Engineer: The binder covers a mostly helical surface, edged by loops, on a nucleotidyltransferase from the Parcubacteria group. It is a nanobody, numbered sequentially rather than by an antibody scheme.

Target: MGPDKNKDDTAYLRLMLDAFAKIRAFTEGMSYEDFSVDSKSQSAVIMQLEVVGELAKKVPDSIKISIDIPWKQMAGLRDVVAHDYFSIDLPTIWYTLKNNVPAAALRIKEYLE

Starting binder: QVQLQESGGGLVQAGGSLRLSCAASGSIVSKYIMGWYRQAPGKQRELVAHSPPGIWDNYADSVKGRFTISRDNAKNTVYLQMNSLKPEDTAVYYCNAQRYSPSDSVEEYWGQGTQVTVSS

Here is the predicted structure of the unmutated complex.
Amino acid sequence: MGPDKNKDDTAYLRLMLDAFAKIRAFTEGMSYEDFSVDSKSQSAVIMQLEVVGELAKKVPDSIKISIDIPWKQMAGLRDVVAHDYFSIDLPTIWYTLKNNVPAAALRIKEYLE
Amino acid sequence: QVQLQESGGGLVQAGGSLRLSCAASGSIVSKYIMGWYRQAPGKQRELVAHSPPGIWDNYADSVKGRFTISRDNAKNTVYLQMNSLKPEDTAVYYCNAQRYSPSDSVEEYWGQGTQVTVSS
């Protein structure tokens, strides 16, 4: 008998996965050179990273302890963008999309399975 | 030219802690993806942790919960706090700085390495 996965307890996790999937779709087939000159894709990705940060704040602590991802740093993304207005530079965003986002998505998927 | 200098390595007993430092020439820590890699004898160099500026950090599975990367932009220095050390953490640890460039894919610099030895 697995744990009871009601909507409220895991809903934020599924929304985080949706945001990660959107980031992947927005940048599919792009090189960094392509991304660096595509302001529409840049804005879309940054928005989804802010969404991830806000969702990370809402995930219950009891669930966070079971998923080994950097919750505090993820939650801080919205504050960085909102206060410092694009303080995150494009090379850093691109590295994060190719490395950190897939790693976080994998951990969340493992928990939900 | 960017230079990276590691320090803080040494011999420590299993269960112990060490803090590695990486001092960078120039003001790059605030703009570069900083990272720590390690290479044990007979093995390939592997990622330990990386820290993009303003974005969250990532860790190898083998060190999660035990190691913490941090950066001090004012001192242009990055750190690796290593707790609960195990003999399998024995390796040369390298500091790394990376930045994507439209004309050159990835600009990358390496330090010379510092030995960490964990005795059982």

Analyst: All structures and binding effects here are computed, not observed. Each mutant is compared with the parent, the best design so far.

Engineer: Binder S101, in CDR3, grazes target Y32. Is S101Q predicted to bind better, worse or the same?

Analyst: About the same, so the parent stays. Glutamine also just brushes Y32, though binder D104 gains a hydrogen bond to that residue's backbone.

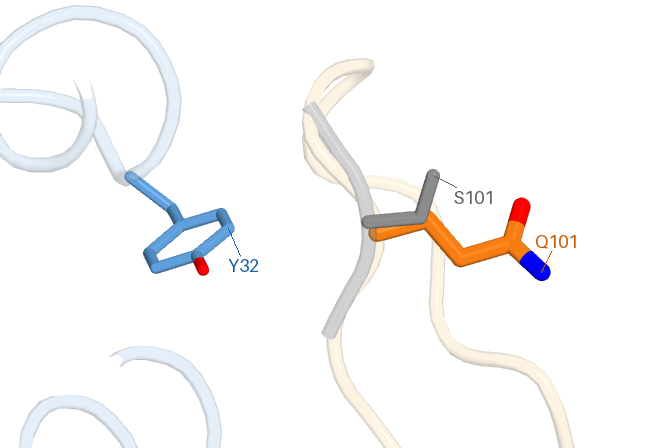
S101Q beside target Y32, with the old side chain gray, the new one orange and target residues blue. Throughout, dashed lines are the polar contacts of just the one model drawn; the description keeps to bonds found in a majority of the models.

Engineer: P53, in the binder's CDR2, rests against target T92. Suppose we introduce P53N?

Analyst: Binding would probably weaken, and no reliable pose emerges. Proline's rigidity may help shape this loop.

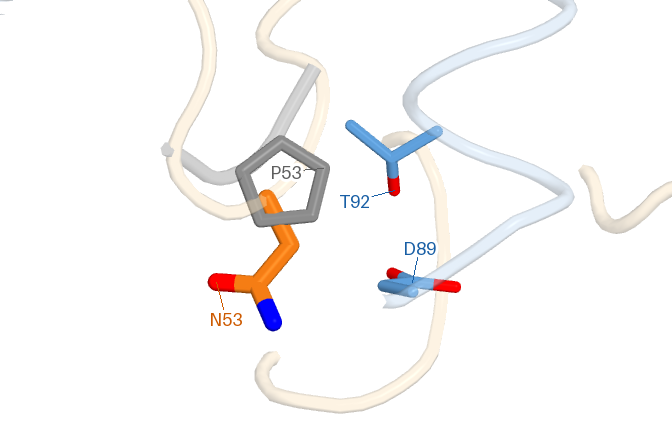
P53N near target D89 and T92.

Engineer: Binder D57, also in CDR2, hydrogen-bonds to target Q73. How would affinity compare with D57G?

Analyst: Much higher predicted affinity, making this the parent. Glycine only skims target Y95 and N100, but binder I55 reaches target V80 and binder N58 hydrogen-bonds to Y95. The Q73 bonds, some T92 and T96 packing and a salt bridge to target D89 disappear. Glycine's flexibility may let the loop resettle.

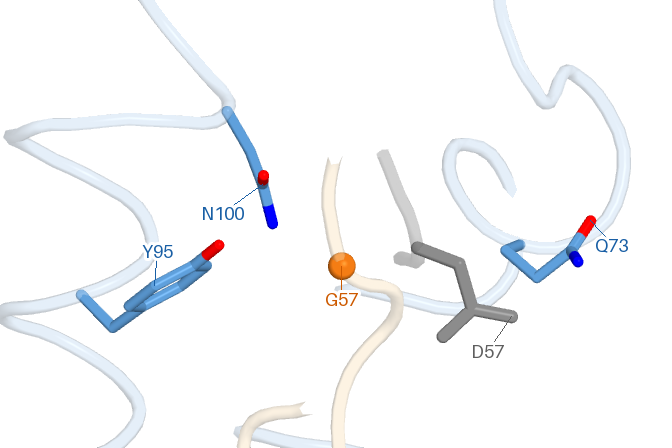
D57G with target Q73, Y95 and N100.

Engineer: Binder P52 lies against target Y95, and N58 hydrogen-bonds to target Y95 and N100. Binder P53 and S103 graze target T92 and E33, respectively. Is P52V+P53D+N58P+S103G better or worse?

Analyst: Far worse in the prediction, with no dependable pose. Rearranging prolines could distort CDR2, but no single change can be blamed.

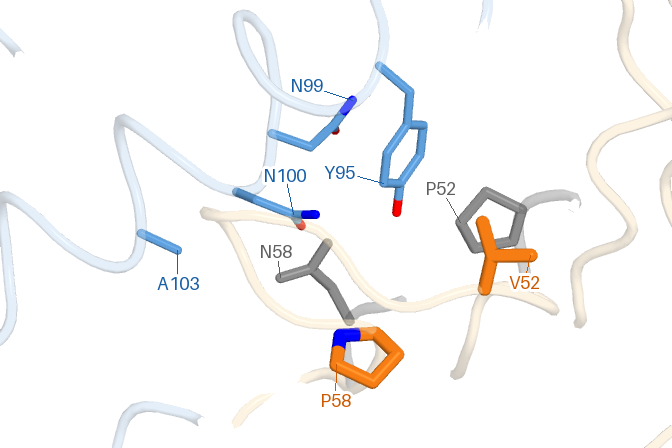
N58P and P52V overlaid on the parent's pose, near target Y95, N99 and N100.

Engineer: Suppose we make G54I+N58T+Y100L+S101Y? Binder G54 brushes target V80, N58 has those hydrogen bonds, and S101 skims target Y32 and E33. Binder Y100, in CDR3, sits against target Y32, P91, W94 and Y95.

Analyst: Binding would probably weaken greatly. Without a credible pose, the contacts cannot say why.

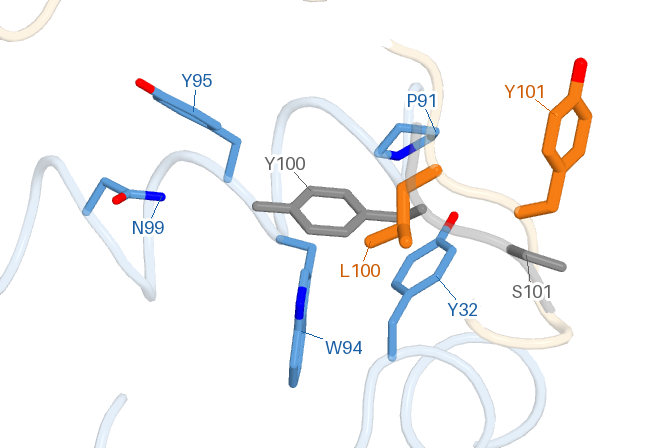
Y100L and S101Y near target Y32, P91, W94 and Y95.

Engineer: Imagine I55M+G57D+Y100I+S103G. Binder I55 contacts target V80 and T92, G57 and S103 make glancing contacts, and Y100 occupies that largely aromatic patch. How does affinity compare?

Analyst: It is predicted to be higher, and all four changes carry forward. Binder M55 nestles against target L49, L77 and T96, D57 regains target Q73, and I100 keeps the patch except Y95. G103 still grazes target E33. Binder I33 and P53 gain target T92 and W56 gains target L49, while N58 loses its hydrogen bonds. Better hydrophobic packing is plausible, but the credit cannot be divided.

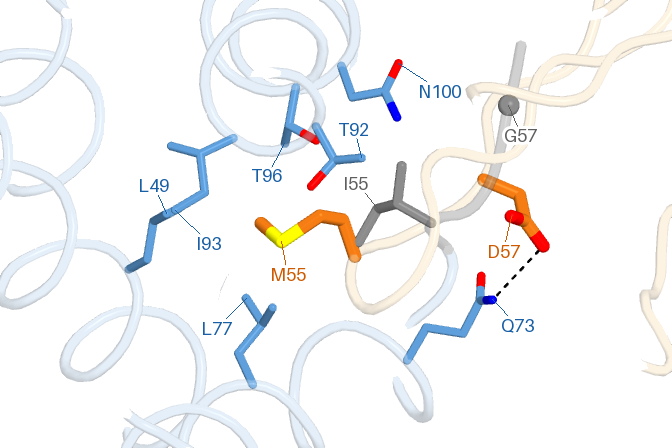
I55M and G57D with target L49, Q73, L77 and T96.

Engineer: Binder I100 now meets target Y32, P91 and W94. S101 and G103 skim the target, and V106 has no lasting contact. Is I100Y+S101R+G103D+V106T better or worse?

Analyst: Far worse, as modelled. Tyrosine trades target P91 for Y95, and the other three add no contacts. Binder I33 loses target T92 and P102 loses target Y32, suggesting a shifted fit.

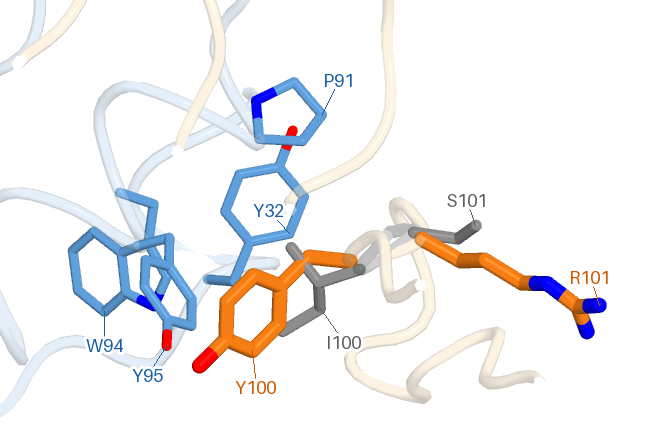
I100Y and S101R with target Y32, P91, W94 and Y95.

Engineer: Binder S101 still grazes target Y32. What would S101Q do in this parent?

Analyst: Probably very little, so serine stays. Glutamine remains peripheral, although binder H50 gains contacts with target N99 and N100.

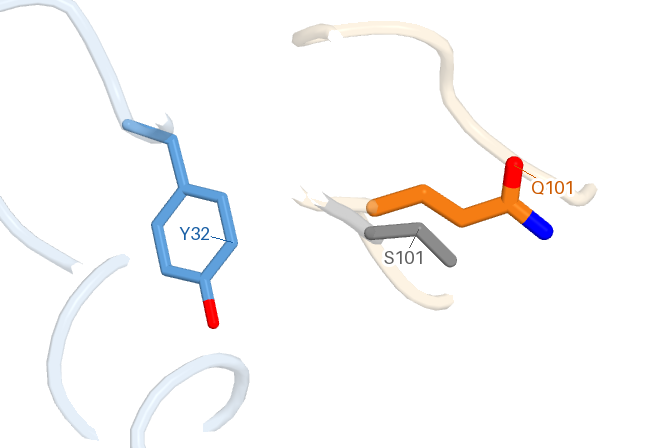
S101Q next to target Y32.

Engineer: Binder W56, in CDR2, sits among target L49, P70, Q73, M74, L77, T96, N100 and V101, with a backbone hydrogen bond to N100. How would W56F compare?

Analyst: Much lower predicted affinity, and no convincing pose. Phenylalanine's smaller ring probably underfills this largely hydrophobic pocket.

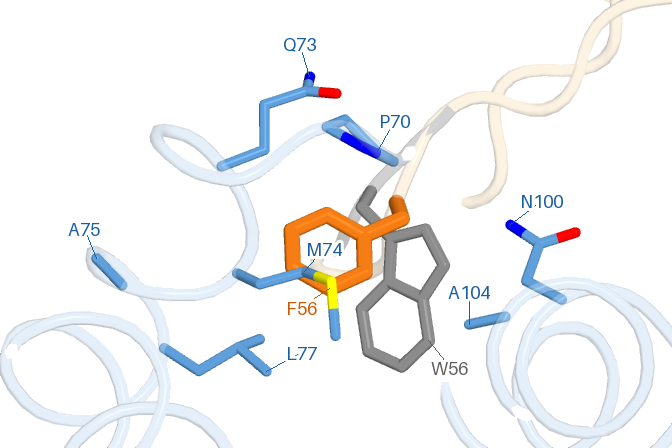
W56F overlaid on the parent's pose, among target P70, Q73, M74, L77 and N100.

Engineer: Binder P102, in CDR3, leans on target Y32. Is P102H better, worse or the same?

Analyst: About the same by prediction, and it is not kept. Histidine leaves Y32 and brushes target E33, so the proline's contact seems dispensable.

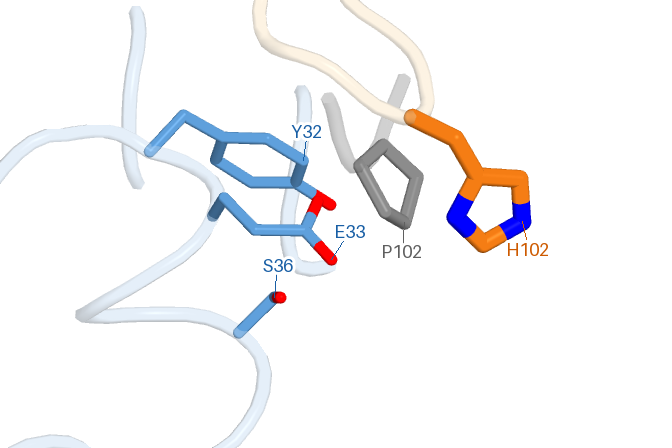
P102H near target Y32, E33 and S36.

Engineer: Suppose we introduce I100Y alone, where binder isoleucine touches target Y32, P91 and W94?

Analyst: Binding would probably weaken sharply. Tyrosine keeps those contacts and adds target Y95, and binder D104 hydrogen-bonds to target S31. Yet binder I33 again loses target T92, and P102 loses target Y32. In this parent, the bulkier ring may push neighboring contacts apart.

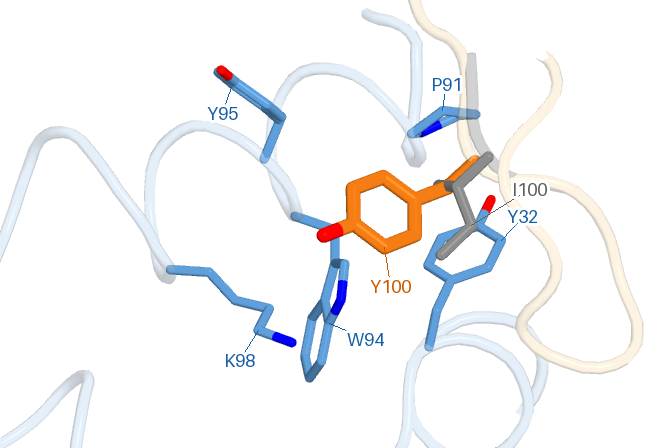
I100Y with target Y32, P91, W94 and Y95.

Engineer: Imagine P53Y, replacing the binder proline that rests on target T92. How does affinity compare?

Analyst: Lower, as computed. Despite its size, tyrosine hardly reaches T92, perhaps because the loop loses proline's constraint.

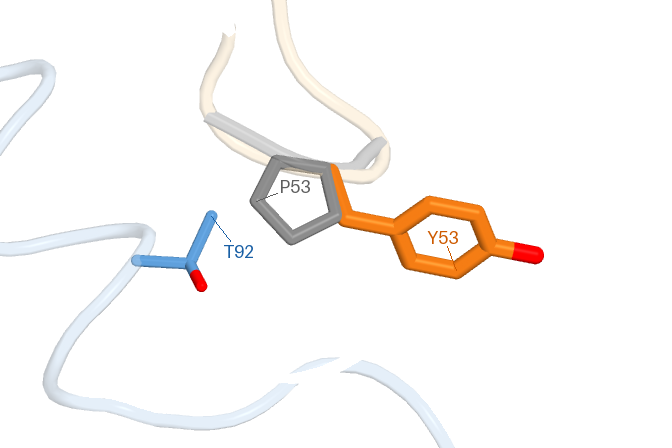
P53Y beside target T92.

Engineer: Binder D104, in CDR3, hydrogen-bonds to the backbone of target Y32 and E33, close to E33's negative charge. Is D104Y better or worse?

Analyst: Predicted to be far worse, with no trustworthy pose. Aspartate may cap the start of that helix by accepting bonds from backbone amides, which tyrosine is poorly shaped to do.

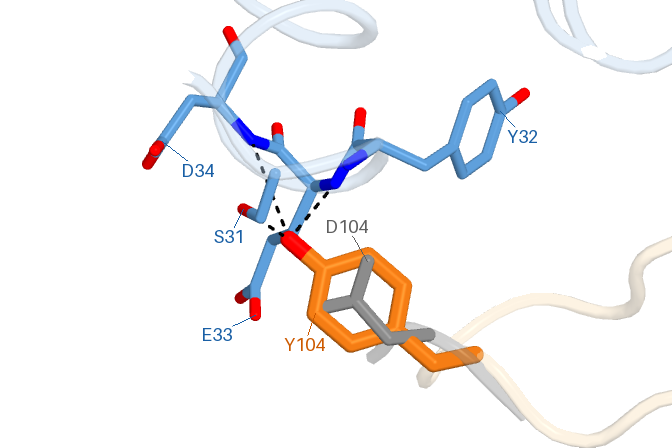
D104Y near target S31, Y32, E33 and D34.

Engineer: Suppose that same backbone-bonding binder residue becomes glutamate, D104E?

Analyst: Binding would probably weaken. Glutamate hydrogen-bonds to target S31 and lies against the like-charged E33, but loses the backbone bonds. Side-chain length appears to matter, beyond charge.

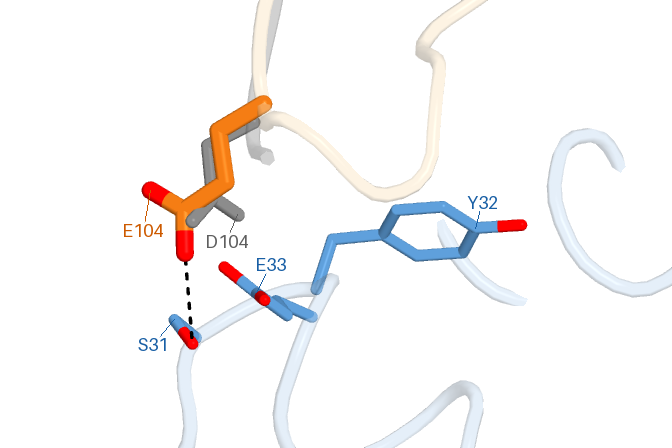
D104E with target S31, Y32 and E33.

Engineer: How would affinity compare with P53V, at the binder's contact with target T92?

Analyst: Lower predicted affinity. Valine only grazes T92, while binder I33 loses T92 and M55 loses target L49. Binder H50, Q98 and D104 gain contacts, apparently without compensating. Three different single replacements falling short suggests proline's backbone constraint matters.

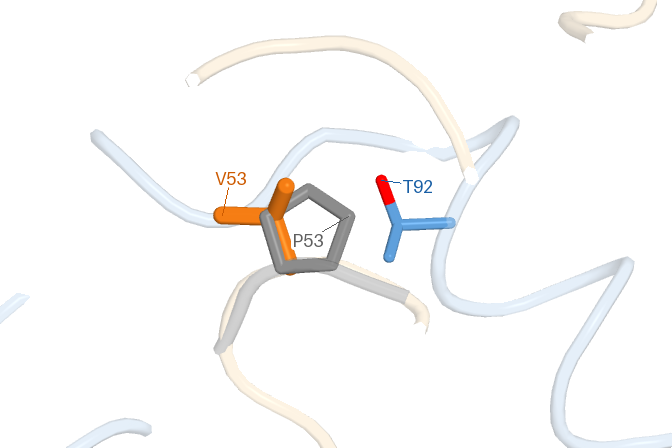
P53V beside target T92.

Engineer: Binder N58 rests against target N100. Is N58D better, worse or the same?

Analyst: Better in the prediction, so it becomes the parent. Aspartate only skims target N100 and A103, but binder H50 now packs against N100 and hydrogen-bonds to it. The benefit may be indirect, though H50 also gains that bond in mutants that do not improve.

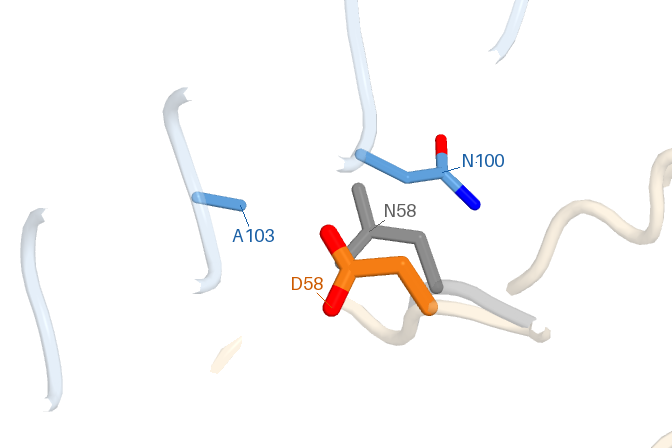
N58D near target N100 and A103.

Engineer: Suppose we make I33M+G54L+R99K+D104L? Binder I33, in CDR1, contacts target T92 and Y95, and G54 brushes target L77 and V80. Binder R99 touches target P91 and salt-bridges to D89, while D104 holds the target backbone.

Analyst: Binding would probably weaken greatly, and no reliable pose remains. Leucine's side chain cannot make aspartate's hydrogen bonds, but the other changes could contribute.

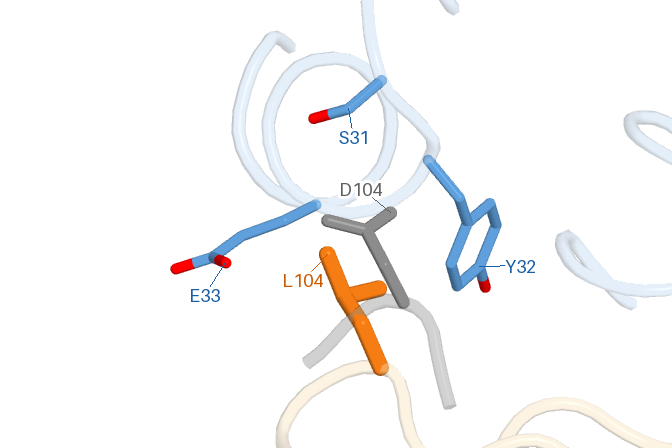
D104L overlaid on the parent's pose, near target S31, Y32 and E33.

Engineer: Imagine S101H, where binder serine skims target Y32. How does affinity compare?

Analyst: Comparable predicted affinity, so the parent stays. Like glutamine, histidine just brushes Y32, suggesting a tolerant edge position.

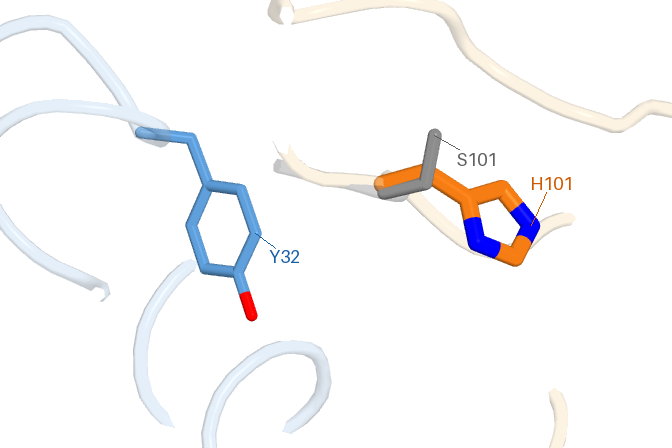
S101H beside target Y32.

Engineer: Which design comes out best overall?

Analyst: The one carrying I55M+N58D+Y100I+S103G, with position 57 back to aspartate. It is predicted to bind far better than the start, with a confidently modelled interface.

Final binder: QVQLQESGGGLVQAGGSLRLSCAASGSIVSKYIMGWYRQAPGKQRELVAHSPPGMWDDYADSVKGRFTISRDNAKNTVYLQMNSLKPEDTAVYYCNAQRISPGDSVEEYWGQGTQVTVSS

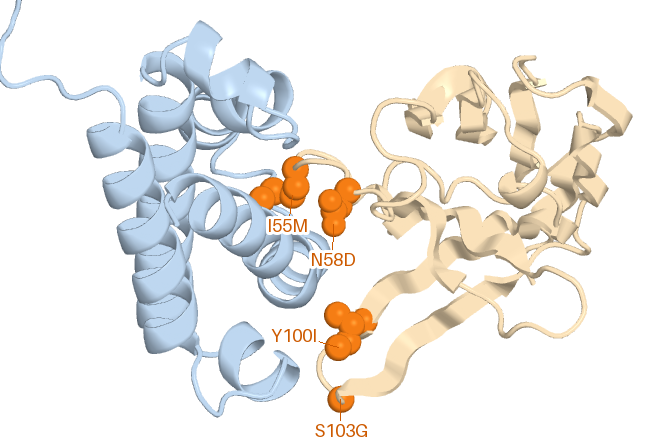
The final complex, with the target pale blue, the binder pale orange and side chains differing from the start as orange spheres.

Engineer: What does this target want from a binder?

Analyst: The predictions favor tryptophan at binder 56, filling the pocket around target M74, L77 and V101. Beside it they favor proline at 53 and aspartate at 58. Methionine at 55 and aspartate at 57 fit well, although they arrive in a combined change, and glycine at 57 is favored in the starting design. Binder I33 and H50 cover target Y95.

In CDR3, the predictions favor compact, hydrophobic isoleucine at 100 against target Y32, P91 and W94, and short aspartate at 104 for the backbone of target Y32 and E33. Binder R99 and framework D61 supply salt bridges to target D89 and R107, though neither is tested alone. Binder positions 101 and 102 tolerate the single changes tried without gaining from them. The predictions argue against shrinking W56, replacing P53, lengthening D104 or restoring tyrosine at 100 in this loop.